Designing a helical minibinder for a Panagrolaimus SKP1 component protein

The site on this SKP1 component POZ domain-containing protein from Panagrolaimus is a largely helical surface where oily side chains sit among charged and polar ones. A binder has to cover the former without stranding the latter away from water or a partner. All structures here are models of target and binder together, and all outcomes are predictions drawn from them, not measurements.

Target sequence: MSETITLISSDGINFNANRNAMCLSPVIKELLKTQSEIHLRTIDAETLQAIIHWCENHINDGIELPPWQMDANRLIDMDLLIMPEEKFKKVINAAYILNLERLIITADIRLANLVKDMNSGEILSFIGIENEISTDL

Starting binder, 69 residues: LTPAEQRRQDLLAIEILTRILRRLERVIEAFREANGPGGEPSPEEREFEEAAELVRALIERHARRYRAR

Computed backbone of the complex, before any changes:
């Protein structure tokens, strides 16, 4: 019954995902205005699967509310806290690419603790979002 | 890295940390508005507050390195 969309990972894997869930990403929402298949050239299949899973589990968390108006218990996500660091790095970078603000907020506590001893180059390498920063500079 | 490239890295890192801080502060502000004056922070709110304190210290440390160059 739910409408689905096609997302294609950087390594060429096709995913069918719930349209409304993926519209949590303003980037995907905008792309859907002109595209029926969305190619995510910087997000590999494992990471994309994690992103889709997160979005589909959070579709009903008050989609139209700003992140800071949501229940605090929904802002702390144990899956993000316990996943392996390498996967977390990929997931948070994909969240930045897709502008998944709620996911980013739930990850910020762990991110702050991970980067606390990093120098500038290490921070940039870990987060890897120069395009986002360049847009705001 | 050249000195110019190093300074650019420092500015970009500060921008990233500032964006993290702004998001944490928005959440903390929402908790404080819900609790009202003098309310005690929940354990969840305290985690955001501790993270914000950490990020403020990181921004200051990286800003000092930037100014020293």
């Amino acid at each position: 019954m739910s409408e689905t969309i096609t997302l294609i990972s950087s390594d060429g894997i096709n995913f069918n995902a719930n349209r409304n869930a993926m519209c949590l990403s303003p980037v995907i929402k905008e792309l859907l205005k002109t595209q029926s298949e969305i190619h995510l050239r910087t997000i590999d299949a494992e990471t994309l699967q994690a992103i889709i899973h997160w979005c589909e589990n959070h579709i009903n968390d008050g989609i139209e509310l700003p992140p800071w108006q949501m229940d605090a218990n929904r802002l702390i996500d144990m899956d993000l806290l316990i996943m392996p660091e390498e996967k977390f790095k990929k997931v948070i970078n994909a969240a930045y690419i897709l502008n998944l603000e709620r996911l980013i907020i739930t990850a910020d506590i762990r991110l702050a603790n991970l980067v606390k001893d990093m120098n500038s180059g290490e921070i940039l390498s870990f987060i890897g979002i120069e395009n986002e920063i360049s847009t705001d500079l | 890295l050249t000195p110019a490239e190093q300074r650019r890295q420092d500015l970009l890192a500060i921008e990233i940390l500032t964006r993290i801080l702004r998001r944490l502060e928005r959440v903390i502000e929402a908790f404080r508005e819900a609790n009202g004056p003098g309310g005690e922070p929940s354990p969840e709110e305290r985690e955001f507050e501790e993270a914000a304190e950490l990020v403020r210290a990181l921004i200051e440390r990286h800003a000092r390195r930037y100014r020293a160059r």

The binder engages the site with two helices. The first runs past target L124, I123, L111 and W68 and forms salt bridges with target D108 and E101. The second lies along target I109 to S120. Each step mutates the binder and is compared with the template, the best design so far.

Step 1 is R23->Y/F31->V/H62->Q, and predicted binding is far weaker. No reliable complex emerges. In the template, binder R23 hydrogen bonds to target Y96 and pairs with D108, while binder H62 hydrogen bonds to target S120 and the M118 backbone. Binder F31 has no consistent partner. Tyrosine cannot replace the arginine's charge, a plausible cause, though the other mutations may contribute.

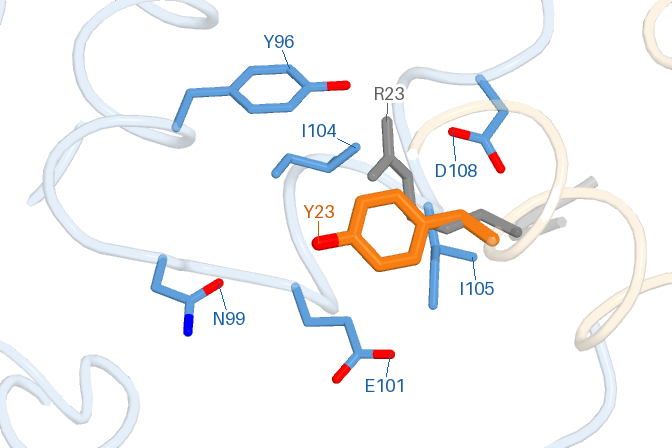
R23->Y near target Y96, E101 and D108, with the old side chain gray, the new one orange and target residues blue. Throughout, dashed lines are the polar contacts of just the one model drawn; the text follows the consensus of the predictions, so the two can differ.

Step 2, L24->Y/E47->Q, underperforms badly in silico. The model finds no dependable placement. Binder L24 in the first helix rests against target D108, and binder E47 in the second only grazes target I109. A bulky ring may crowd the space beside D108, but the two mutations are not separated.

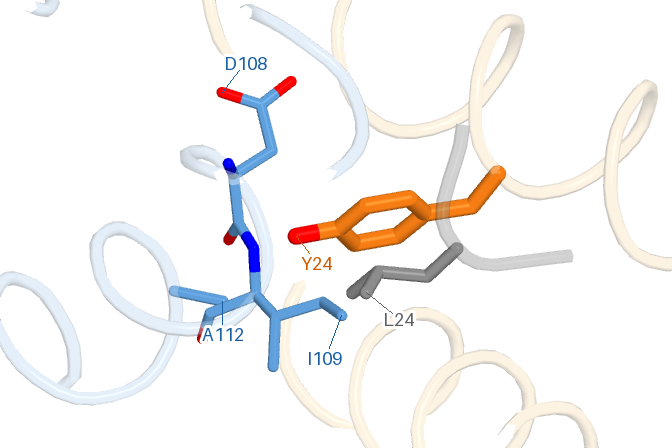
L24->Y beside target D108, I109 and A112.

With L17->D/F48->Y in step 3, predicted binding is again much weaker. The docking is uncertain. Binder L17 normally meets target I123, and binder F48 meets target I109. Aspartate would put a charge against a hydrocarbon, likely a costlier change than adding a hydroxyl to a ring.

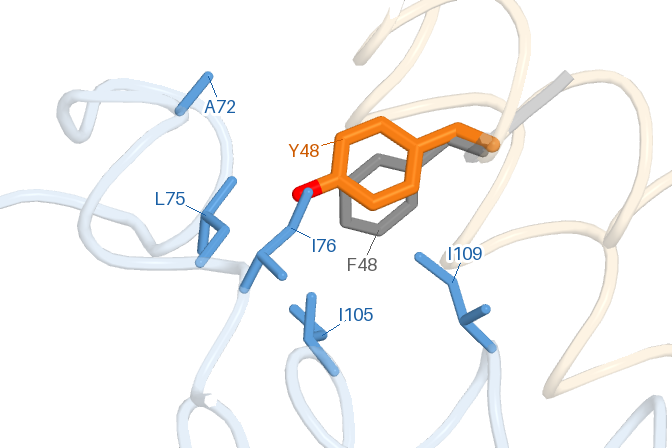
F48->Y laid onto the earlier design's pose, near target L75, I105 and I109.

Step 4, E44->V/F48->Y, outperforms the template in silico. Both positions are in the second helix. Binder E44 has no lasting contact, whereas valine nestles against target A72, L75 and I76. Y48 keeps target I109, adds L75 and hydrogen bonds to the I105 backbone, and binder F31 now reaches target L75 too. The pair appears to extend nonpolar coverage, although the credit cannot be divided. The presence of Y48 here also points to L17->D as the trouble in step 3. This design becomes the template.

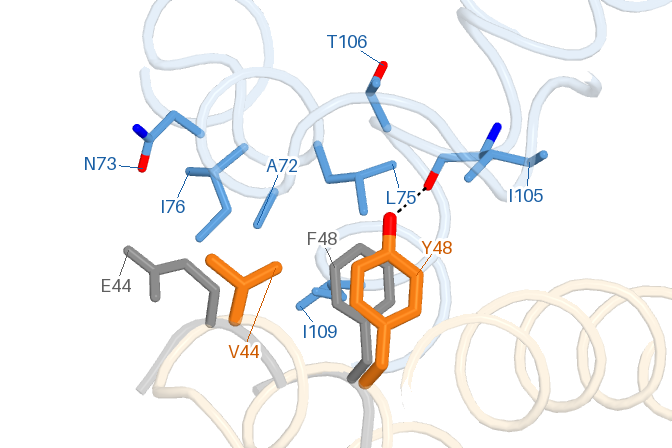
F48->Y and E44->V among target A72, L75, I76, I105 and I109.

Step 5 brings D10->T/R23->W/V27->W, and predicted binding falls sharply. Binder T10 loses the aspartate's hydrogen bond to target S120. W23 lies against target E101, I104, I105 and D108, but gives up the salt bridge and the Y96 hydrogen bond. W27 expands from target W68 to P67 and I105, bonding to the I105 backbone, while binder Y48 loses its own bond there and V44 leaves target A72 and L75. The added aromatic surface seems not to repay what it displaces.

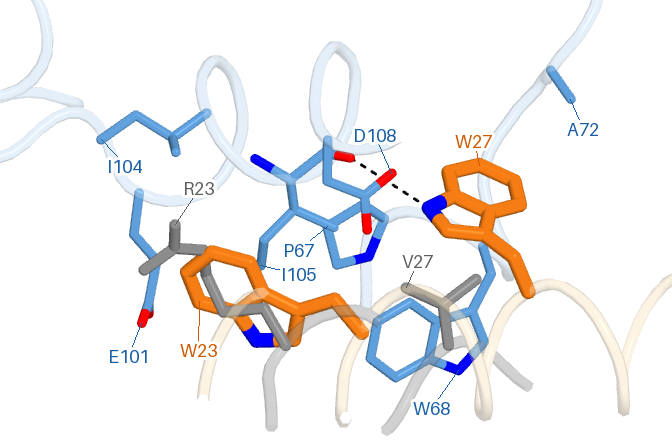
R23->W and V27->W near target P67, W68, I104, I105 and D108.

In step 6, Q9->I/D10->H/I16->N underperforms by a wide margin in silico. No trustworthy arrangement is found. In the template's first helix, Q9 touches target L124, D10 bonds to target S120, and I16 sits among target I123, L124, I127 and I129. Polar asparagine probably suits that greasy cluster poorly, though losing D10 could also matter.

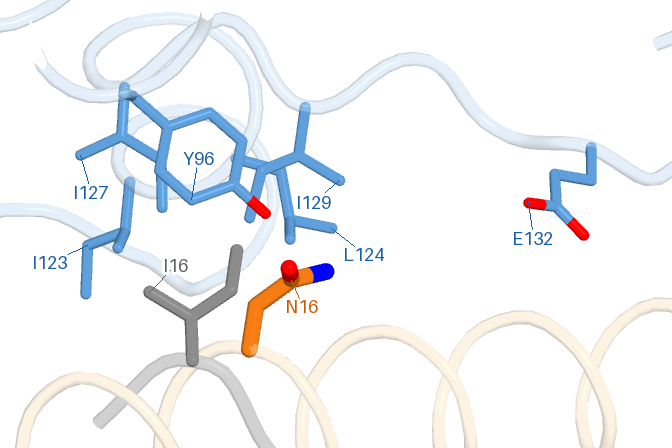
I16->N facing target I123, L124, I127 and I129.

Step 7, I16->V/L24->I/L54->Y, gives weaker predicted binding. The shorter V16 retains target I127 and I129 but lets go of I123 and L124. I24 still meets target D108. In the second helix, L54 fits against target A112, N113 and K116, whereas tyrosine only brushes N113, and binder A51 parts from target I109. New contacts from binder L12 and E15 to target I133 apparently do not compensate.

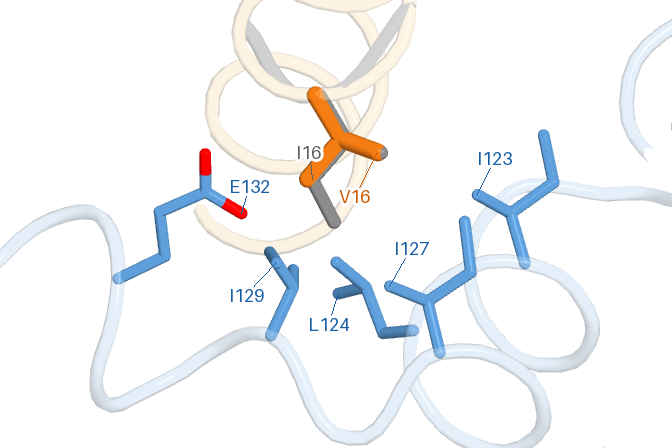
I16->V beside target I123, L124, I127 and I129.

Step 8 tries G38->D/S42->N, and predicted binding is essentially unchanged. Both positions lie in the binder's connecting loop. Position 38 stays clear of the target, and N42 gains only a glancing contact with target A72. So little involvement fits the neutral result, and the template stays.

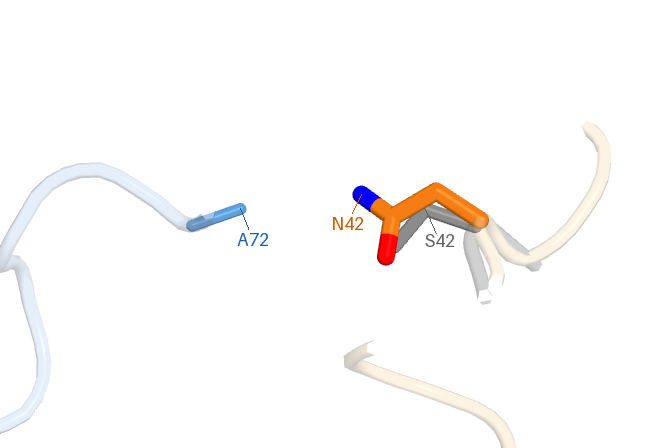
S42->N near target A72.

For step 9, I14->V/R19->P/R65->L, predicted binding weakens. Binder position 14 has no regular partner either way, while R19 and R65 lose faint contacts with target E132 and N119. Binder Q6 gains a hydrogen bond to target S120, but binder I16, V44 and L54 slip off target I123, A72 and A112, respectively. Proline interrupts helical hydrogen bonding, so distortion of the first helix could explain these scattered losses.

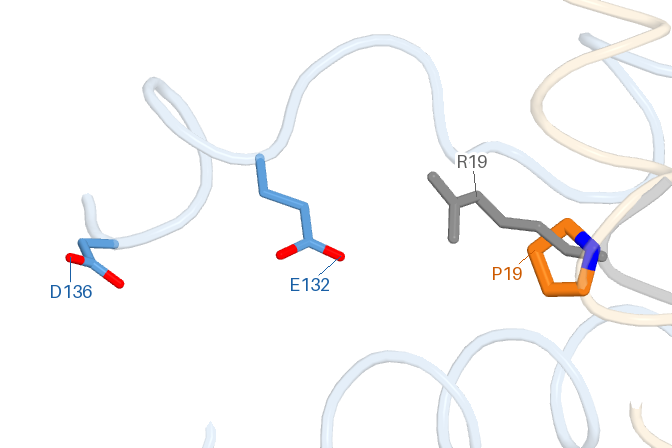
R19->P opposite target E132 and D136.

Step 10, L12->E/R61->K/H62->Y, performs about as well as the template in silico. Binder E12 touches target L124, as leucine does. K61 drops the arginine's hydrogen bond to the target K116 backbone, while Y62 stays against target N119 and S120 and bonds to the M118 and S120 backbone. Smaller gains and losses appear elsewhere, and the changes may simply cancel. These mutations are not kept.

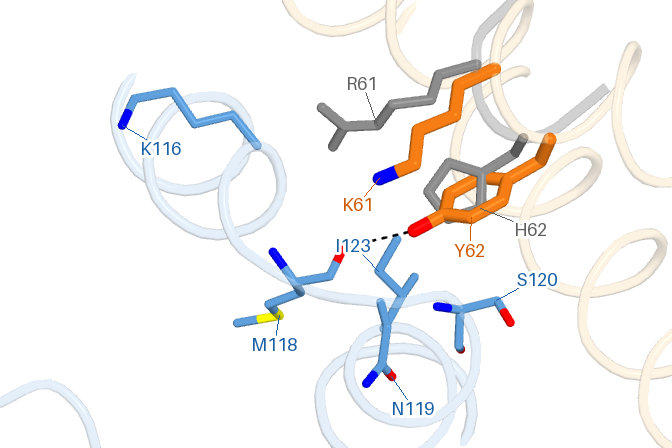
H62->Y and R61->K along target K116, M118, N119 and S120.

Step 11 combines A13->I/R23->L, and predicted binding is far weaker. The complex cannot be placed with confidence. Binder A13 sits against target S120 and I123, where a branched side chain may not fit. Leucine at binder position 23 offers nothing polar to target Y96 or D108. Either change could be responsible.

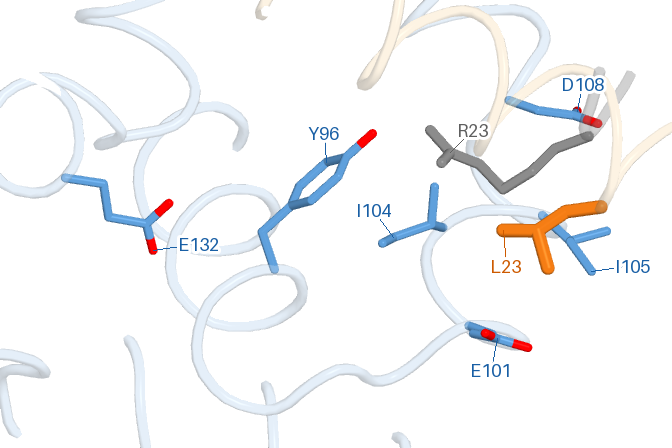
R23->L near target Y96, I104, I105 and D108.

Q9->N/D10->N/R23->I, in step 12, heavily underperforms in silico. It too lacks a credible docking. The first two mutations shorten the side chain beside target L124 and neutralize the one bonded to target S120. Isoleucine removes the charge facing target D108, adding to the suspicion that nonpolar contact is insufficient there.

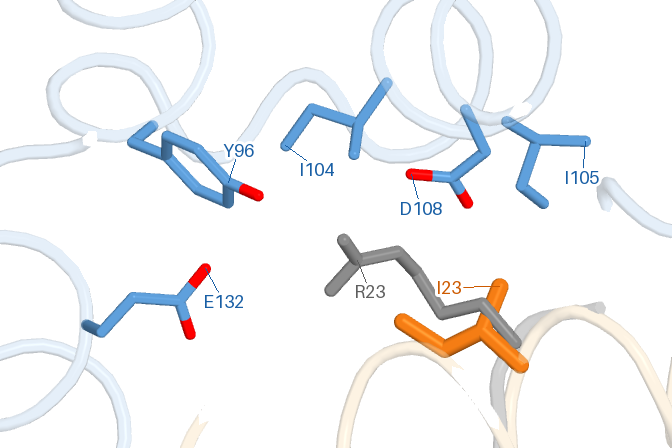
R23->I laid onto the earlier design's pose, near target Y96, I104 and D108.

Step 13 is F31->S/L54->Y, and predicted binding is weaker. Binder F31 covers target A72 and L75, which small, polar serine fails to reach, and binder V44 loses target I76. Y54 keeps only target K116 from the leucine's partners. Binder L17 gains target V115, but binder A51 separates from target I109, as in step 7. That repetition suggests tyrosine at 54 disturbs the seating of the second helix.

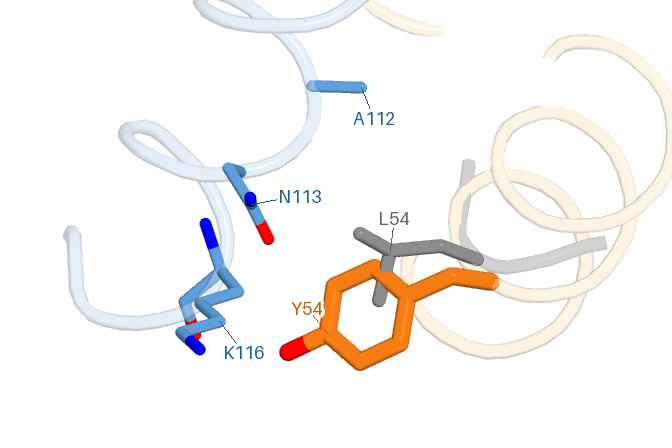
L54->Y beside target A112, N113 and K116.

With A13->H/V27->A/L58->A, step 14 underperforms severely in silico. The model settles on no convincing complex. Histidine adds bulk against target S120 and I123, while the alanines trim side chains that meet target W68 (binder position 27) and target V115 and K116 (binder position 58). Crowding at 13 would agree with step 11, but lost coverage is also possible.

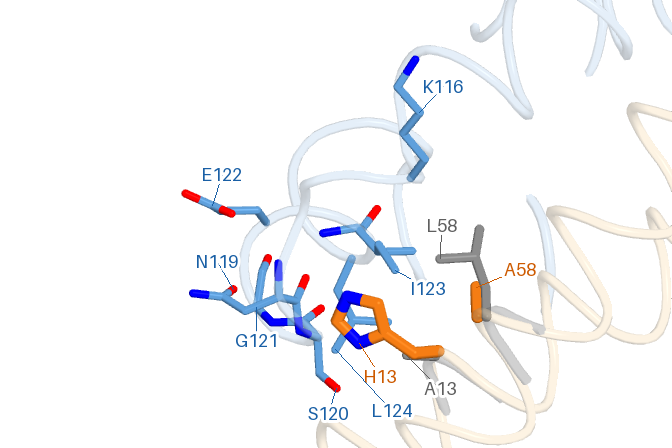
A13->H and L58->A laid onto the earlier design's pose, near target K116, S120 and I123.

Step 15, E47->M/L58->A/R65->L, makes predicted binding stronger. Where binder E47 only skims target I109, flexible, nonpolar methionine lies against both I76 and I109. A58 gives up target V115 and barely reaches K116, and L65 has no stable contact. Binder L17 picks up target V115 and binder H62 bonds to the target M118 backbone, while binder L54 loses target A112. Methionine is the likeliest source of the gain, though it is not tested alone. L58->A and R65->L are tolerated here, which shifts suspicion in steps 14 and 9 toward their companions. This design becomes the template.

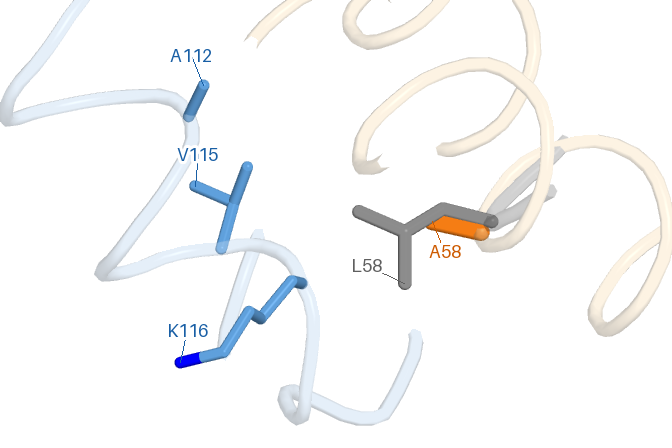
L58->A facing target A112, V115 and K116.

Step 16, R19->S/A30->Q/V44->K, underperforms in silico. Binder R19 forms a salt bridge with target E132 in this template, and serine loses it. Q30 trades the alanine's contact with target W68 for a light touch on P67. K44 leaves target L75 and I76 and merely brushes M70 and D71, while binder F31 and M47 lose target L75 and I76, respectively. Despite some new contacts elsewhere, a charge at 44 seems to unsettle this nonpolar patch.

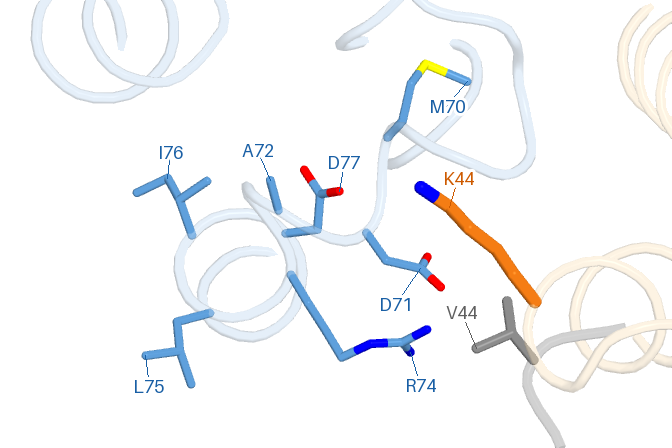
V44->K near target M70, D71, L75 and I76.

In step 17, L17->E/R23->L/Y48->I, predicted binding is much weaker. No reliable binding geometry appears. Glutamate puts a charge where binder L17 meets target V115 and I123, leucine removes the polar links to target Y96 and D108, and isoleucine cannot make the tyrosine's hydrogen bond to the target I105 backbone. Any of these could contribute.

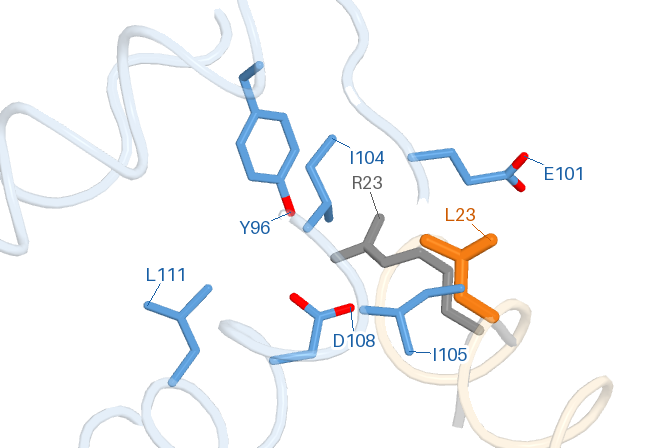
R23->L among target Y96, I104, D108 and L111.

The best design overall comes from step 15 and carries E44->V/E47->M/F48->Y/L58->A/R65->L. Its modeled interface is confident, and its predicted binding is far stronger than that of the starting design.

Final binder: LTPAEQRRQDLLAIEILTRILRRLERVIEAFREANGPGGEPSPVERMYEEAAELVRAAIERHARLYRAR

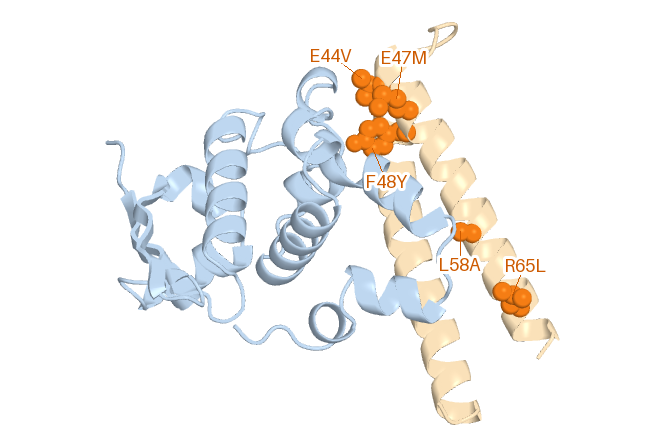
The whole final complex, with the target pale blue, the binder pale orange and side chains that differ from the start as orange spheres.

The predictions favor nonpolar coverage of target A72, L75, I76 and I109, supplied by binder F31, V44, M47 and Y48, with the tyrosine also bonding to the target I105 backbone. They favor arginine at binder position 23, facing target Y96 and D108. Every design that replaces it fares far worse, although each carries other mutations. Along the rest of the first helix, the preferred pattern is a small A13 against target S120 and I123, hydrophobic I16 and L17 against target V115, I123 and I127, and polar partners in D10 for target S120 and R19 for target E132. In the second helix, leucine appears to suit position 54, and histidine or tyrosine at 62 can bond to the target backbone around M118.

The changes to avoid, judging from these combined mutations, are acids at binder position 17, polar or charged replacements at 16, 31 and 44, extra bulk at 13, 24 and 54, and proline within the first helix. The predictions leave more freedom at loop positions 38 and 42 and at 12, 58 and 65.